# Fitting a minibinder to the sheet face of a DRBM domain-containing protein

A β-sheet that exposes hydrophobic and charged side chains together poses a chemical problem: a partner must cover the greasy ones without stranding the charges away from water. The target here, a DRBM domain-containing protein from Caudoviricetes, presents such a sheet beside a helix.

Target sequence: MTRNGGTMSELAWRDHETSSVAFIERDHGMVRVTVTGPDRYADCWVAEAELLDEDFRQVKFSGLLNGGSSREAAKNVAAKHALAKVADS

Starting minibinder, 92 residues: MSEELVKKIKEKARELMKKLGVSNVSIMVKEQPNAYGKLVKRVYIFNKDDPNILYLIYKDIDGKWKLQIFKNGDFIEELPVEDEELKKLLDQ

Predicted structure:
Amino acid sequence: MTRNGGTMSELAWRDHETSSVAFIERDHGMVRVTVTGPDRYADCWVAEAELLDEDFRQVKFSGLLNGGSSREAAKNVAAKHALAKVADS
Amino acid sequence: MSEELVKKIKEKARELMKKLGVSNVSIMVKEQPNAYGKLVKRVYIFNKDDPNILYLIYKDIDGKWKLQIFKNGDFIEELPVEDEELKKLLDQ
Repeated sequence: MTRNGGTMSELAWRDHETSSVAFIERDHGMVRVTVTGPDRYADCWVAEAELLDEDFRQVKFSGLLNGGSSREAAKNVAAKHALAKVADS
Repeated sequence: MSEELVKKIKEKARELMKKLGVSNVSIMVKEQPNAYGKLVKRVYIFNKDDPNILYLIYKDIDGKWKLQIFKNGDFIEELPVEDEELKKLLDQ
């Protein structure tokens, strides 16, 4: 697997205490994929994809999904959605 | 971010959603770095009556607060946030 924009594989997640982030390279820019977990009073994860331009500036959101009840479920939902979007572009 | 600030943000966000006809929501407030590394708030809103619909309050690249609507994971619509008190809370 390579990080070059022409090769796609499983995402390289960076895990934090209540979130995880991964990037998908595109021909012109990137997609930042984030799963964010609940604070004390929320009970589900959110999965999001953000379209970034070549300067890593957020252009717009391309997806926002209910990530379910766990980090791993959210990662699977987020990766499937984001990779499908990149493949269709 | 204090628990009191989060509670106030959730209260105002719930009021905003009620004006849009969405009264049964779950709300999560998080901070994330922008392109310049400054922490900026985001408000994720789940529609408990329709789990395929989610909302996001975020600050766009021009510094304006927006409400985005997503269905089945796809962007549908974006509206400006008009509530000045909510924007003040979010900018803290």

All structures and changes in binding described here come from computation, not experiment. Each variant is built from, and compared with, the best design so far, called the reference. Its edits are carried forward only if it becomes the new reference.

## The central strand and the edge loop

The first variant combines Arg42Ser and Gly73Tyr. Binder Arg42 forms salt bridges with target Glu48 and Glu50, while the backbone of Gly73, in a binder loop, hydrogen-bonds to target Leu64 and His81. The variant is far inferior by the score and has no reliable pose. Lost charge pairing or a crowded loop could be responsible.

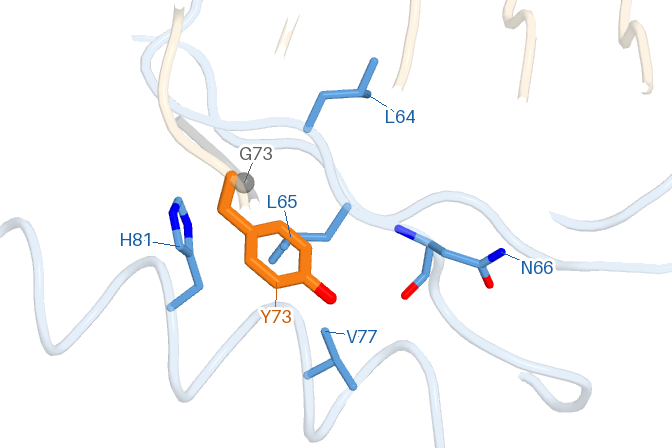
Gly73Tyr overlaid on the reference pose, with the old residue gray, the new one orange, and target residues including Leu64 and His81 blue. In every panel, a dashed line is a polar contact in that particular model; the description keeps to bonds found in a majority of the models.

Tyr44Trp and Gly73Thr alter the same glycine and a tyrosine that rests on target Val46, Glu48 and Leu64, hydrogen-bonding to the glutamate. By the score, the pair is far inferior. No dependable complex emerges, perhaps because one or both larger side chains lack room.

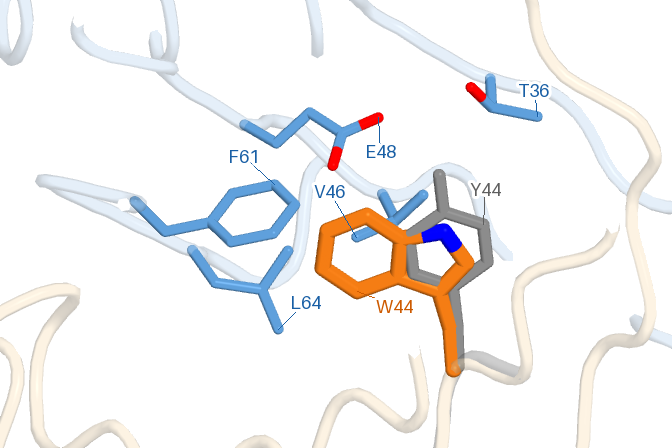
Tyr44Trp overlaid on the reference pose, near target Val46, Glu48 and Leu64.

## Around target Phe61

Leu16Ile changes a helix residue with no steady target contact, and Gln68Asp replaces a side chain lying against target Phe61. This variant is superior by the score and becomes the reference. Neither new residue holds a contact, and binder Leu54 loses target Asn66, so the contacts do not explain the gain.

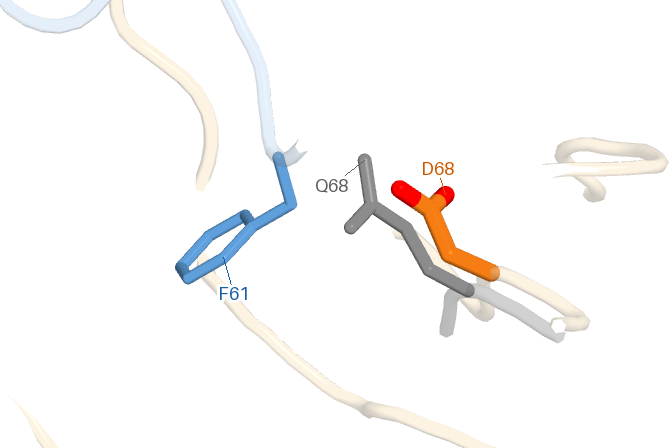
Gln68Asp beside target Phe61.

Next come Asp50Asn, at a loop position without steady contact, and Phe75Pro, where the ring only grazes target Phe61 and Ser62. The result is superior by the score, and both edits enter the reference. Pro75 settles against target Ser62 and may stiffen the nearby binder loop, although its effect cannot be separated from that of Asn50.

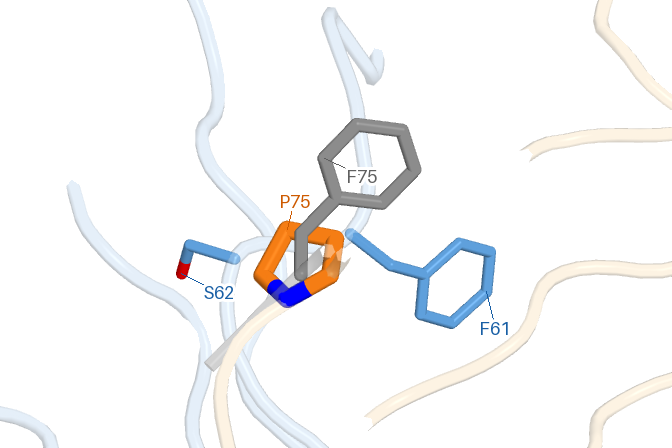
Phe75Pro beside target Phe61 and Ser62.

Phe70Tyr adds a hydroxyl to a ring covering target Phe61, Gly63 and Leu64, while Gly73Asp puts a charge at the loop's backbone contact. The variant proves far inferior by the score and cannot be placed with confidence. Either polar group might be costly to bury.

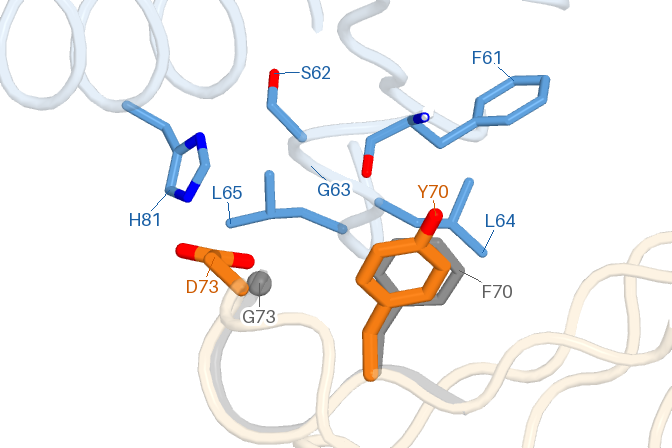
Gly73Asp and Phe70Tyr overlaid on the reference pose, near target Phe61, Leu64 and His81.

## The patch around target Val46

Leu39Glu changes a strand residue without steady contact, and Tyr44Phe removes the hydroxyl that bonds to target Glu48. Together they are inferior by the score. Phe44 keeps the ring's packing but loses the hydrogen bond; either that loss or the added charge may matter.

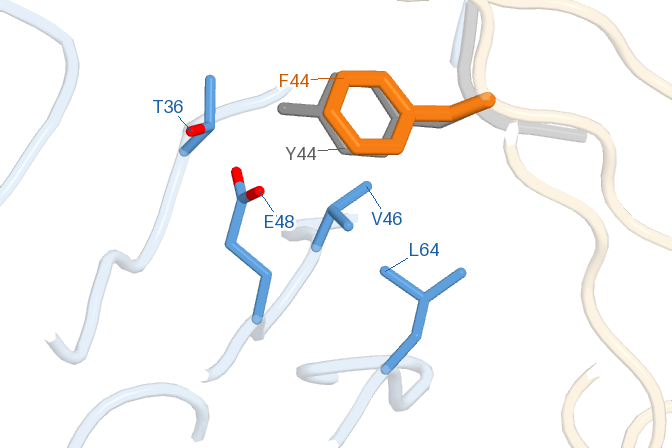
Tyr44Phe among target Thr36, Val46, Glu48 and Leu64.

The same Tyr44Phe edit is now paired with Lys38Glu, at another position lacking steady contact. This combination is far inferior by the score. Phe44 packs as before, so the larger penalty may reflect the charge reversal, on a binder strand that faces target glutamates.

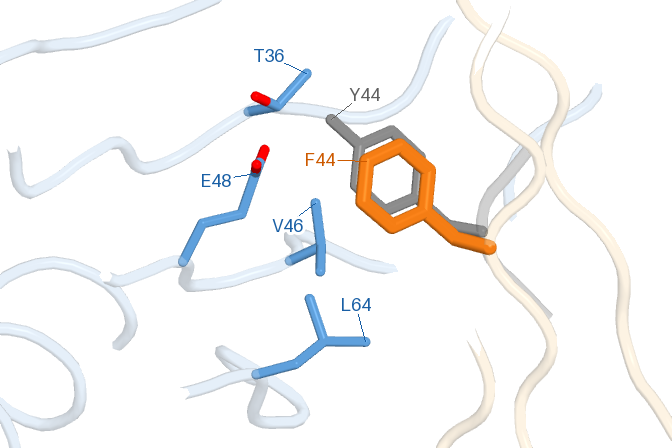
Tyr44Phe facing target Val46, Glu48 and Leu64.

Another variant joins Lys10Arg, Gln32Phe, Tyr44Arg and Leu54Glu. In the reference, Lys10 touches target Tyr41, Gln32 brushes target Thr36 and Glu48, Tyr44 covers the Val46 patch, and Leu54 meets target Leu64 and Leu65. Far inferior by the score, the variant yields no trustworthy pose. Placing charges against hydrophobic surface is a plausible cause.

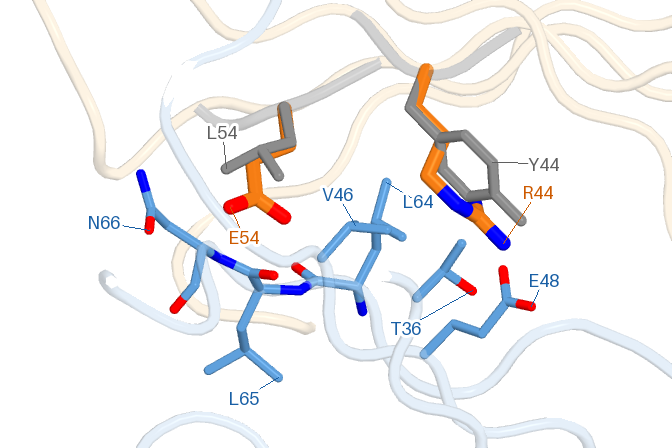
Tyr44Arg and Leu54Glu overlaid on the reference pose, near target Val46, Leu64 and Leu65.

Met28Ala shortens a side chain touching target Ala42 and Val46, and Pro75Glu replaces the proline on target Ser62. The outcome is far inferior by the score. Ala28 meets target Tyr41 instead, Glu75 only skims target Phe61, and binder Glu3 loses its salt bridge to target Arg40. Thinner packing at both sites may let the binder shift.

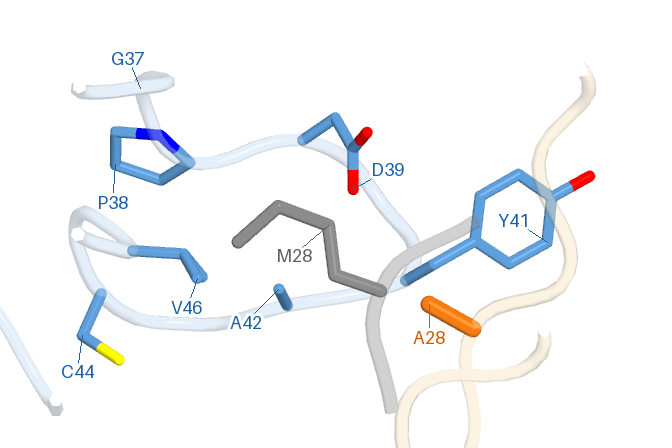
Met28Ala near target Tyr41, Ala42 and Val46.

Met28Ala returns with Asn47Lys, Ile61Glu and Phe70Tyr. Binder Asn47 has no steady partner, Ile61 leans on target Arg57, and Phe70 covers target Phe61, Gly63 and Leu64. By the score, this set is far inferior. Ala28 scarcely reaches the target, Lys47 holds no contact, Glu61 meets target Gln58, and Tyr70 loses target Phe61. Hydrogen bonds to target His81 also disappear, suggesting damage at several sites.

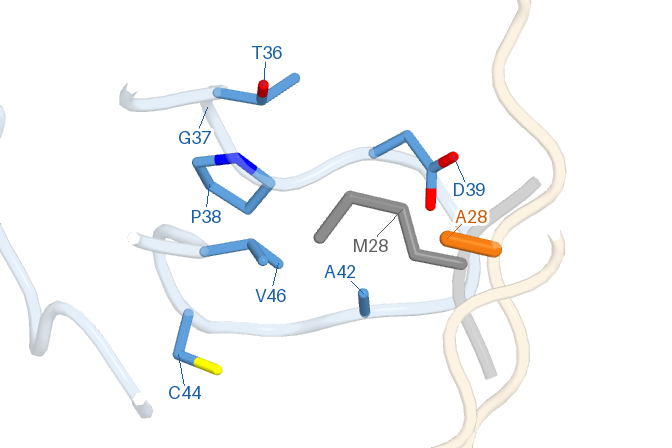
Met28Ala near target Asp39, Ala42 and Val46.

Leu20Lys, Gln32Val, Tyr44Phe and Lys64Asn follow. Binder Leu20 and Lys64 lack steady contacts, Gln32 lightly touches target Thr36 and Glu48, and Tyr44 bonds to that glutamate. The variant is superior by the score, and all four edits pass into the reference. Of the new residues, only Phe44 steadily contacts the target, preserving the ring's packing. Binder Lys30 gains a hydrogen bond to target Thr36 and a salt bridge to target Glu48. The lysine may take over from the lost hydroxyl, but no single edit can be credited.

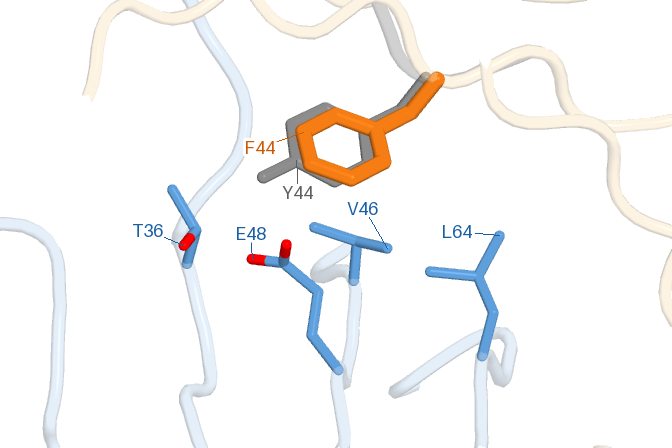
Tyr44Phe with target Thr36, Val46, Glu48 and Leu64.

## The backbone contact at target Leu64

Ile27Val trims a strand residue without steady contact, and Gly73Asp replaces the glycine bonded to target Leu64 and His81. The pair is far inferior by the score. Val27 grazes target Tyr41; Asp73 keeps the Leu64 bond and touches target Leu65. However, the His81 bonds and the new polar contacts of binder Lys30 vanish. Every replacement of Gly73 has fared badly, suggesting that a side chain disturbs this loop's fit, although none was tested alone.

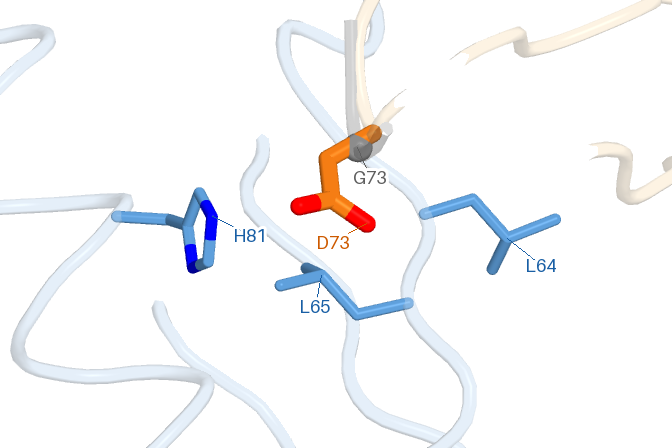
Gly73Asp beside target Leu64, Leu65 and His81.

## The hydrophobic center and its acidic border

Arg42Trp, Phe44Asp, Phe46Leu and Leu54Lys change the salt-bridging arginine and the residues covering target Cys44, Val46, Leu64 and Leu65. The variant is far inferior by the score, with no convincing pose. It probably mismatches the surface, offering a ring to the acids and charges to the hydrophobic patch.

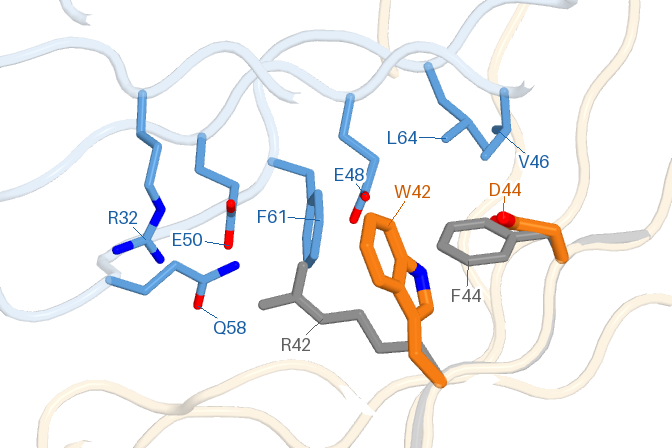
Arg42Trp and Phe44Asp overlaid on the reference pose, near target Val46, Glu48 and Glu50.

Phe44Trp, Ile61Leu, Phe70Tyr and Asp74Glu come together. Both original rings touch target Leu64, Ile61 grazes target Gln58, and Asp74 pairs with target His81 and Lys85. The result is far inferior by the score. Trp44 retains its packing and bonds to target Glu48, but binder Lys30 loses that partner. Leu61 still grazes target Gln58, Tyr70 loses target Phe61, and Glu74 keeps only the salt bridge. These losses may outweigh the added bond.

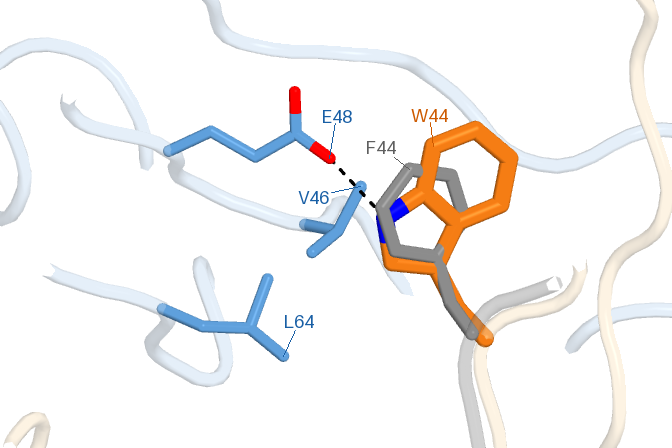
Phe44Trp against target Val46, Glu48 and Leu64.

Arg42Lys changes the cation facing target Glu48 and Glu50, while Phe46Lys replaces the ring on target Cys44, Val46 and Asn66. This variant is far inferior by the score, and its placement is uncertain. Lysine likely substitutes poorly for the ring, and it may also bridge the acids less well than arginine.

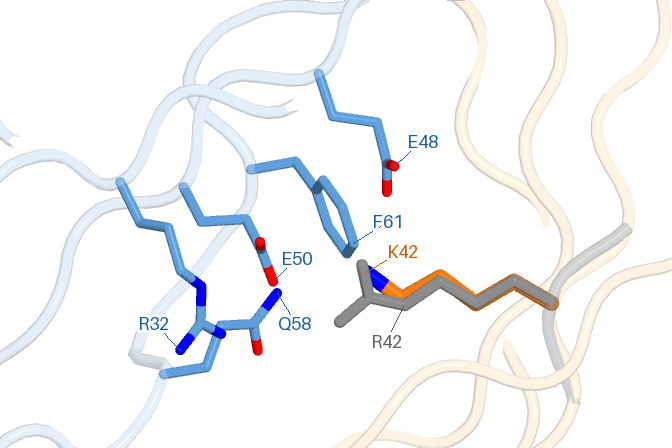
Arg42Lys overlaid on the reference pose, near target Arg32, Glu48 and Glu50.

Leu56Glu replaces a leucine resting on target Phe61, and Ile61Leu changes the light contact with target Gln58. By the score, the design is far inferior. Glu56 lies against target Leu64 instead, Leu61 holds no contact, and binder Lys30 loses its polar bonds. A carboxylate probably suits this hydrophobic site poorly.

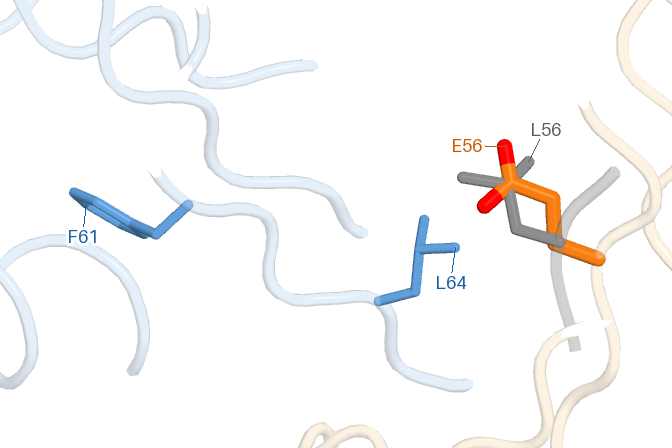
Leu56Glu beside target Phe61 and Leu64.

## What the target wants from a binder

The best design is the eleventh variant, which carries Leu16Ile, Leu20Lys, Gln32Val, Tyr44Phe, Asp50Asn, Lys64Asn, Gln68Asp and Phe75Pro. It is far superior to the start by the score, and its interface is confidently predicted.

Final sequence: MSEELVKKIKEKAREIMKKKGVSNVSIMVKEVPNAYGKLVKRVFIFNKDNPNILYLIYKDIDGNWKLDIFKNGDPIEELPVEDEELKKLLDQ

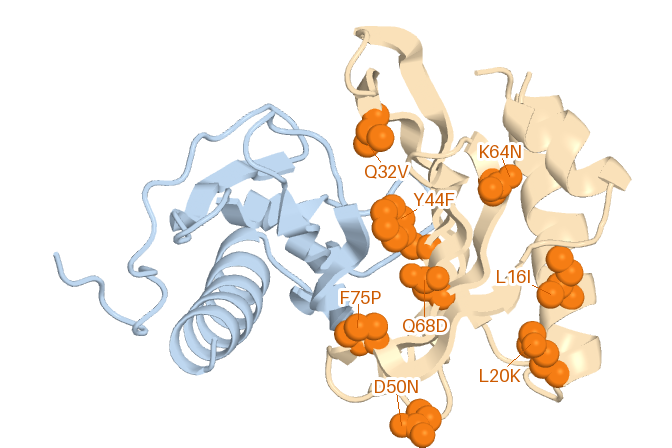
The final complex, with the target pale blue, the binder pale orange and side chains that differ from the start as orange spheres.

The predictions favor a hydrophobic center. Binder Met28, Phe44 and Phe46 cover target Val46; binder Leu54 meets target Leu64 and Leu65; and binder Leu56, Tyr58 and Phe70 surround target Phe61. Complementary charges belong at the border, with binder Lys30 and Arg42 facing the target glutamates and binder Asp74 facing target His81 and Lys85. Glycine is favored at binder position 73, whose backbone pairs with that of target Leu64.

Because the edits came in groups, the cautions are inferences. The predictions disfavor a side chain at binder position 73, alanine at 28, a hydroxyl at 70, tryptophan at 44, replacement of Arg42, and charges at 44, 46, 54 or 56.